Mutations in an antibody Fv directed at a LysR family transcriptional regulator

The target was a LysR family transcriptional regulator from Actinomycetes, possibly a single domain of the protein. Its site comprised a helical patch around His15 to Gln24 and a stretch from Arg40 to Thr58, which included strands flanking a Gly52–Arg53 turn. All structures and binding outcomes described here came from computation, and none was measured.

Target sequence: MDLNLLKGLDALLEHRSVQDAAAQLGLTQPAVSRILARLRTATGDAILVRAGREMVPTGRALELRDEVRDLVARAESVLAPRRRPRSCDVVARVHRPLPRRVPVGGRADPRTDGG

Starting Fv: VH: QVQLQQSGSEMARPGASVKLPCKASGDTSDYYGFHWVKQRHGHGPEWIGNIFLYKGMTNYAEKFKNKVTLTVDRSSRTVYMHLSRLTSEDSAVYYCTRDPEDDDSFYWGQGTSLTVSS VL: DILMTQTPLSLPVSLGDQASISCRSSQNLLRYSGNNNLEWYLQRPGQSPKLLIYKASNRASGVPDRFSGSGSGTDFTLKISRVEAEDLGIYYCFQARYGLFTFGGGTKLEIK

Residues were numbered sequentially along each chain, not by an antibody convention. Binder residues are labeled heavy-chain or light-chain, and all others belong to the target.

1. Light-chain Y98N replaced a CDR-L3 tyrosine whose backbone hydrogen-bonded to target Glu54. When modeled, the mutation appeared to enhance binding over the starting design, and it was carried forward. The asparagine kept the backbone bond, heavy-chain Pro100 gained contact with target Arg53, and light-chain Arg97 stopped packing against target Glu54. The ring was apparently dispensable, although these contacts did not clearly explain the gain.

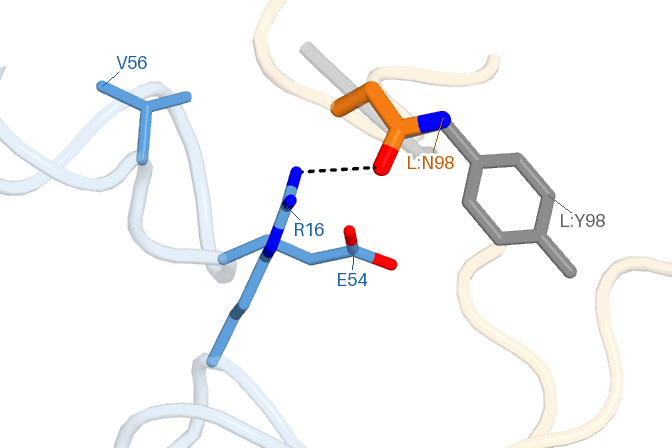
Light-chain Y98N near target Arg16, Glu54 and Val56, with the old side chain in gray, the new one in orange and target residues in blue. Dashes in these pictures mark polar contacts in a single prediction; the text goes by what most predictions agree on, which may be fewer bonds.

2. Heavy-chain Y31K changed a CDR-H1 tyrosine that lay against target Arg40, Ala46 and Val49 and formed a backbone-to-backbone hydrogen bond with Arg50. Carrying it, the binder formed a weaker predicted interaction than the best design so far. The lysine only grazed target Arg50, and light-chain Asn98 lost its bond to target Glu54. A flexible, positive side chain was probably a poor substitute for a broad ring on a surface of small nonpolar groups and arginines.

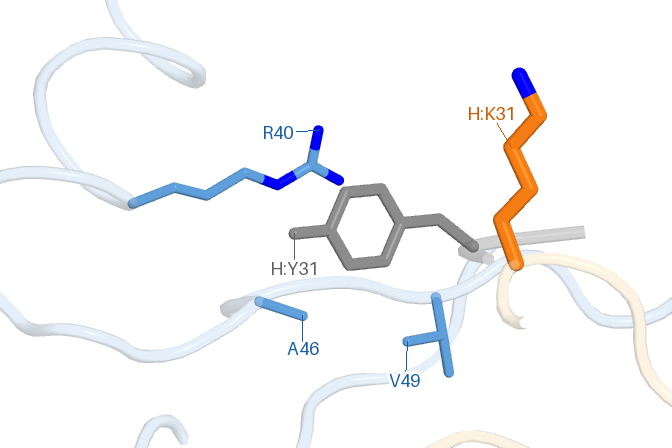
Heavy-chain Y31K with target Arg40, Ala46 and Val49.

3. Heavy-chain F52I altered a CDR-H2 phenylalanine resting on target Val49 and Arg50. The model indicated that the interface remained about as strong, and the mutation was not retained. The isoleucine touched only target Val49. Heavy-chain His35 gained a hydrogen bond to the backbone of target Gly52, while CDR-H3 lost some contacts with the turn and gained others. Preserved nonpolar contact and these adjustments may have offset the missing ring.

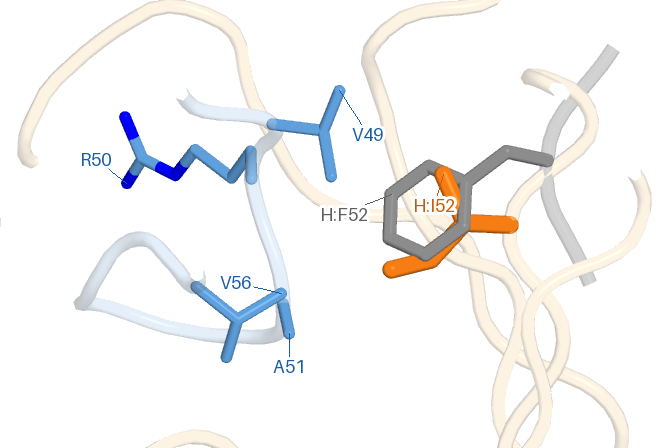
Heavy-chain F52I with target Val49, Arg50, Ala51 and Val56.

4. Heavy-chain D99L replaced a CDR-H3 aspartate that contacted target Arg50 and Ala51 and hydrogen-bonded to the backbone of Gly52. What it produced was essentially unaltered predicted binding, so the aspartate stayed. The leucine merely brushed target Gly52, and neighboring contacts with the turn thinned, although heavy-chain Phe52 reached target Ala51. The aspartate's bond may have been worth little more than the cost of removing water from its charge.

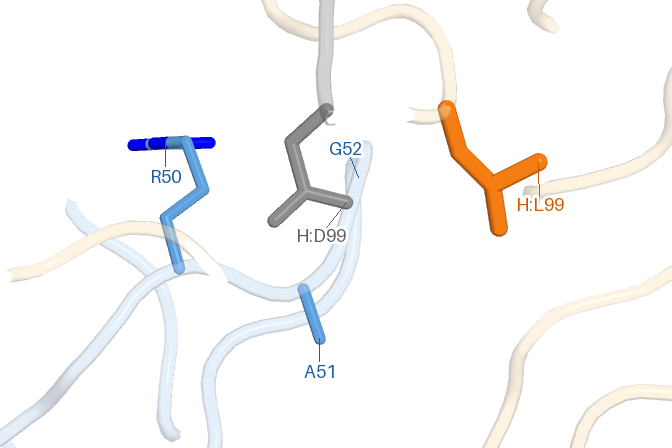
Heavy-chain D99L with target Arg50, Ala51 and Gly52.

5. Light-chain Y54L changed a framework tyrosine lying against target Arg53. On evaluation, this variant was predicted to bind about as strongly as the best design so far, and it was not adopted. The leucine made no persistent target contact, and heavy-chain Pro100 lost touch with target Gly52 and Arg53. The ring seemed to contribute little, perhaps because other residues, including light-chain Glu39, still held that arginine.

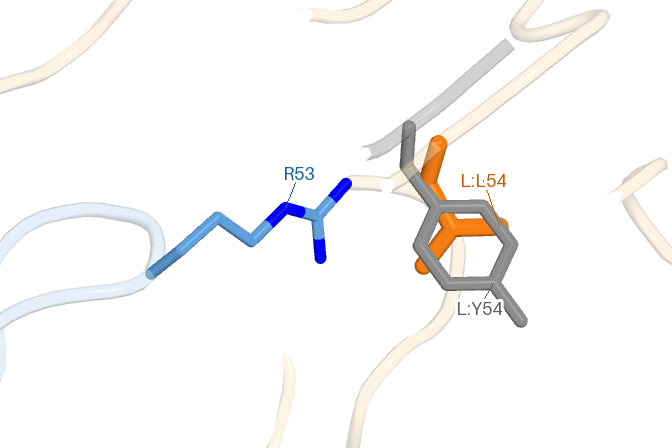
Light-chain Y54L with target Arg53.

6. Heavy-chain Y54R replaced a CDR-H2 tyrosine that hydrogen-bonded to target Asp45 and to the backbone of Ala46, against which it also rested. In the model, the mutation appeared to impair binding. The arginine found no stable partner, and heavy-chain Asp102 lost its backbone bond to target Arg53. Although arginine could in principle have paired with target Asp45, this loop apparently suited a rigid ring with a well-placed hydroxyl better.

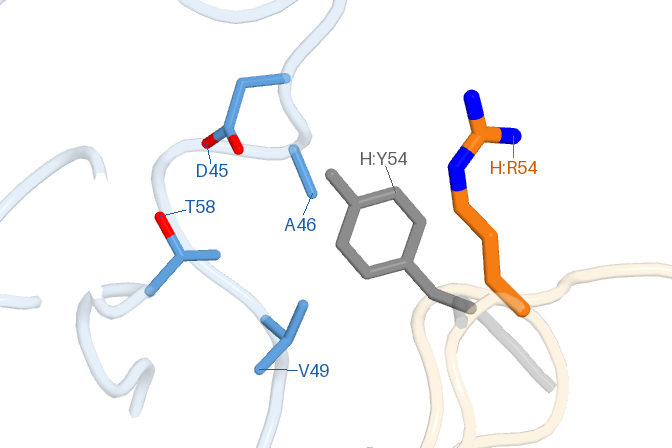
Heavy-chain Y54R with target Asp45, Ala46, Val49 and Thr58.

7. Heavy-chain G33D added a side chain to a CDR-H1 glycine that made only marginal contact with target Arg50. Carrying it, the binder formed a far weaker predicted interaction than the best design so far. The complex could not be modeled with confidence, so no new contacts could be assigned. The glycine may have left room for the target strand to approach, or allowed a backbone shape unfavorable for aspartate.

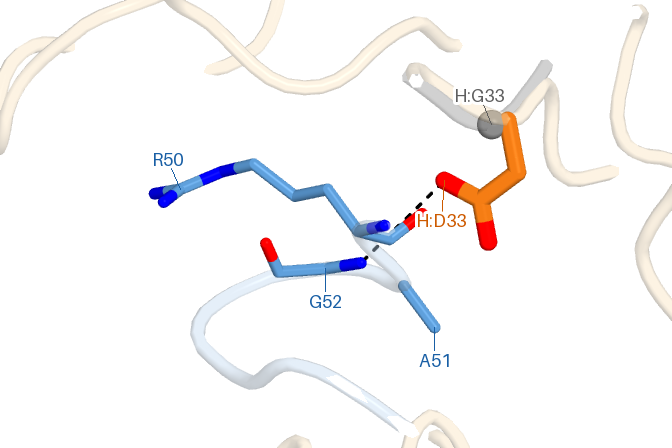
Heavy-chain G33D with target Arg50, Ala51 and Gly52.

8. Light-chain Y32Q changed a CDR-L1 tyrosine spread across target His15, Asp20, Ala23 and Gln24. The model indicated a weakened interface. The binder shifted position, and the glutamine made no lasting target contact. Light-chain Arg31 also lost its hydrogen bond to the backbone of target His15 and its salt bridge with Asp20. The ring had probably anchored the loop on this helical patch in a way that a flexible polar side chain could not.

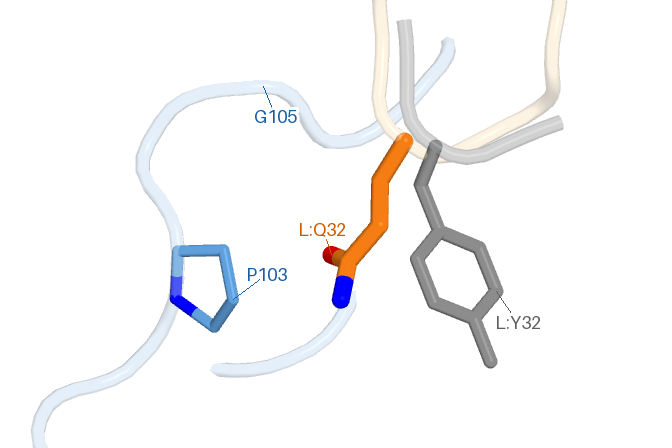
Light-chain Y32Q, with the old binder laid onto the new pose and target Pro103 and Gly105 drawn.

9. Light-chain Y32L placed leucine at the same position, where tyrosine covered target His15, Asp20, Ala23 and Gln24. What it produced was weaker predicted binding than the best design so far. The leucine retained target His15 and Asp20 but did not reach Ala23 or Gln24, and light-chain Ser33 no longer packed against target Asp20. Nonpolar character alone seemed insufficient without the length and flat face of a ring.

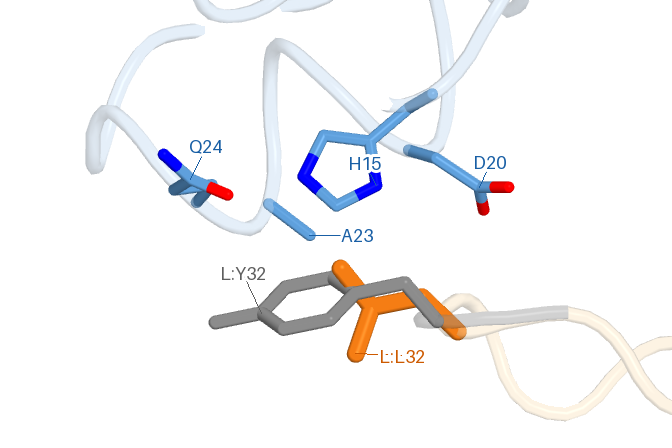
Light-chain Y32L with target His15, Asp20, Ala23 and Gln24.

10. Light-chain G99V enlarged a CDR-L3 glycine that lightly touched target Ala51 and Val56. When evaluated, this variant was predicted to bind more weakly than the best design so far. The valine did settle against target Val56, but light-chain Asn98 lost its backbone bond to target Glu54, and heavy-chain Pro100 lost contact with target Arg53. The branched residue may have distorted the loop at a cost greater than the value of its new contact.

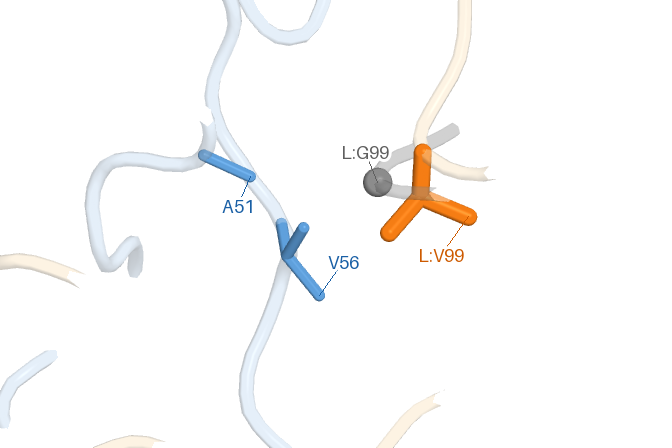
Light-chain G99V with target Ala51 and Val56.

11. Light-chain S33W replaced a CDR-L1 serine that sat against target Asp20 and hydrogen-bonded to it through both backbone and side chain. As modeled, the mutation appeared to impair binding. The tryptophan lay against target Glu54 instead. Light-chain Arg31 lost its bonds to target His15 and Asp20, and light-chain Tyr32 lost contact with target His15. The bulky indole probably disrupted a polar network into which the small hydroxyl had fitted.

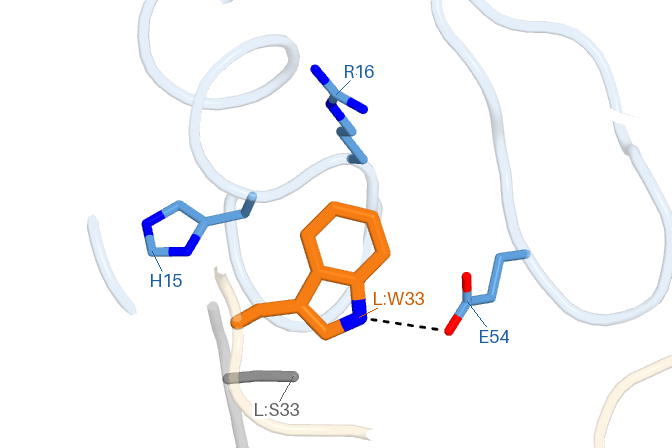
Light-chain S33W, with the old binder laid onto the new pose and target His15, Arg16 and Glu54 drawn.

12. Light-chain N35H changed a CDR-L1 asparagine that hydrogen-bonded to target Gln19. Carrying it, the binder formed a stronger predicted interaction than the best design so far, and the mutation was kept alongside light-chain Y98N. The histidine preserved the bond and also lay against target Gln19. Elsewhere, heavy-chain Asp102 gained a backbone bond with target Arg50, while heavy-chain Pro100 lost contact with the turn. The imidazole likely helped by adding contact surface without sacrificing polar pairing.

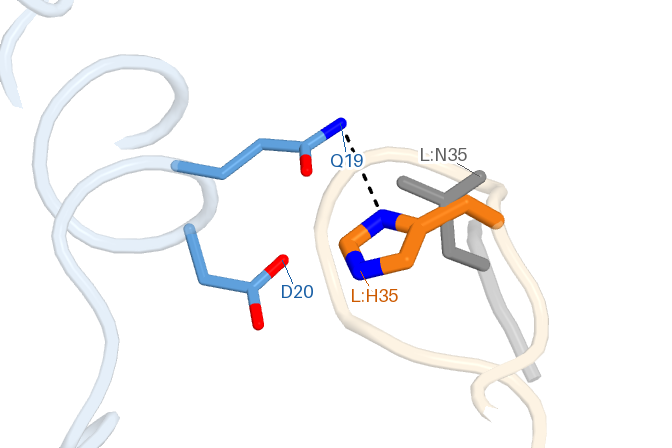
Light-chain N35H with target Gln19 and Asp20.

13. Light-chain Y32F removed the hydroxyl from the tyrosine that covered target His15, Asp20, Ala23 and Gln24 and now also bonded to Asp20 through its backbone. The model indicated an interface of about the same strength, and tyrosine was retained. The phenylalanine reproduced all of these contacts. Together with the glutamine and leucine variants, this suggested that the aromatic ring mattered here and the hydroxyl did not.

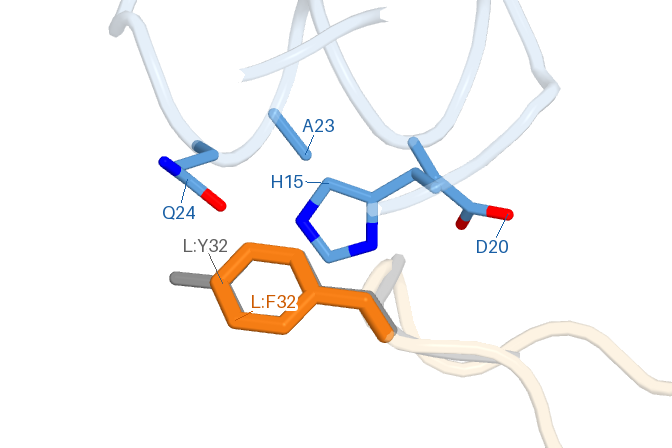
Light-chain Y32F with target His15, Asp20, Ala23 and Gln24.

14. Heavy-chain F52Y added a hydroxyl to the phenylalanine resting on target Val49 and Arg50. What it produced was tighter predicted binding than the best design so far, and it was carried forward. The tyrosine kept both contacts and hydrogen-bonded to the backbone of target Arg50, while heavy-chain Gly33 lost its own bond to that backbone. Heavy-chain Pro100 regained contact with the turn. Since isoleucine had done about as well as phenylalanine, the gain plausibly came from a hydroxyl positioned to reach the strand.

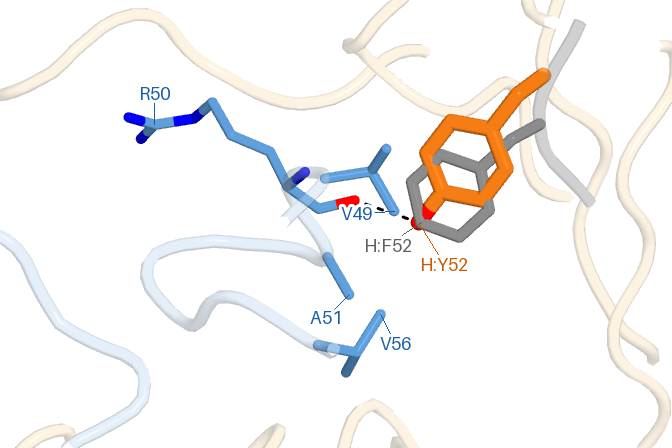
Heavy-chain F52Y with target Val49, Arg50, Ala51 and Val56.

The best design overall combined light-chain Y98N, light-chain N35H and heavy-chain F52Y. Its interface was modeled with confidence, and its predicted binding was far better than that of the starting design.

Final Fv: VH: QVQLQQSGSEMARPGASVKLPCKASGDTSDYYGFHWVKQRHGHGPEWIGNIYLYKGMTNYAEKFKNKVTLTVDRSSRTVYMHLSRLTSEDSAVYYCTRDPEDDDSFYWGQGTSLTVSS VL: DILMTQTPLSLPVSLGDQASISCRSSQNLLRYSGHNNLEWYLQRPGQSPKLLIYKASNRASGVPDRFSGSGSGTDFTLKISRVEAEDLGIYYCFQARNGLFTFGGGTKLEIK

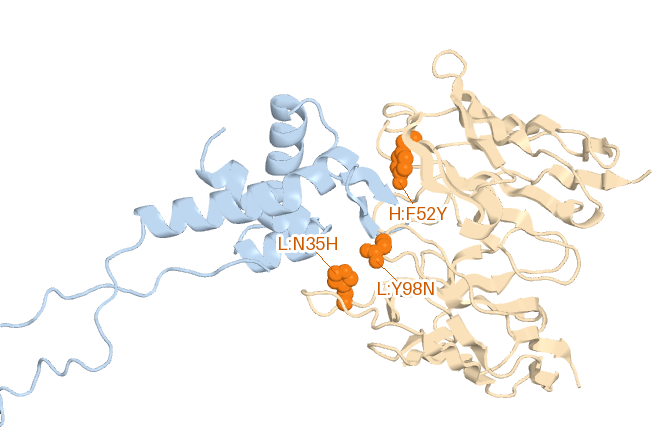
The whole final complex, with the target in pale blue, the binder in pale orange and side chains differing from the start as orange spheres.

Along the target stretch from Arg40 to Arg50, the predictions favored tyrosines at heavy-chain positions 31, 52 and 54, with the last two hydrogen-bonding to the target backbone. On the helical patch, they favored an aromatic ring at light-chain 32, a small polar residue at 33 for target Asp20, and histidine at 35 for target Gln19. Asparagine was preferred to tyrosine at light-chain 98. Salt bridges from light-chain Arg31 to target Asp20 and Glu54, light-chain Glu39 to target Arg53, and heavy-chain Asp102 to target Arg50 completed the modeled interface, although those positions were not varied. Heavy-chain 99 and light-chain 54 tolerated leucine without benefit. The predictions disfavored positive side chains at heavy-chain 31 and 54, loss of the ring at light-chain 32, bulk at light-chain 33, and replacement of the glycines at light-chain 99 and, above all, heavy-chain 33.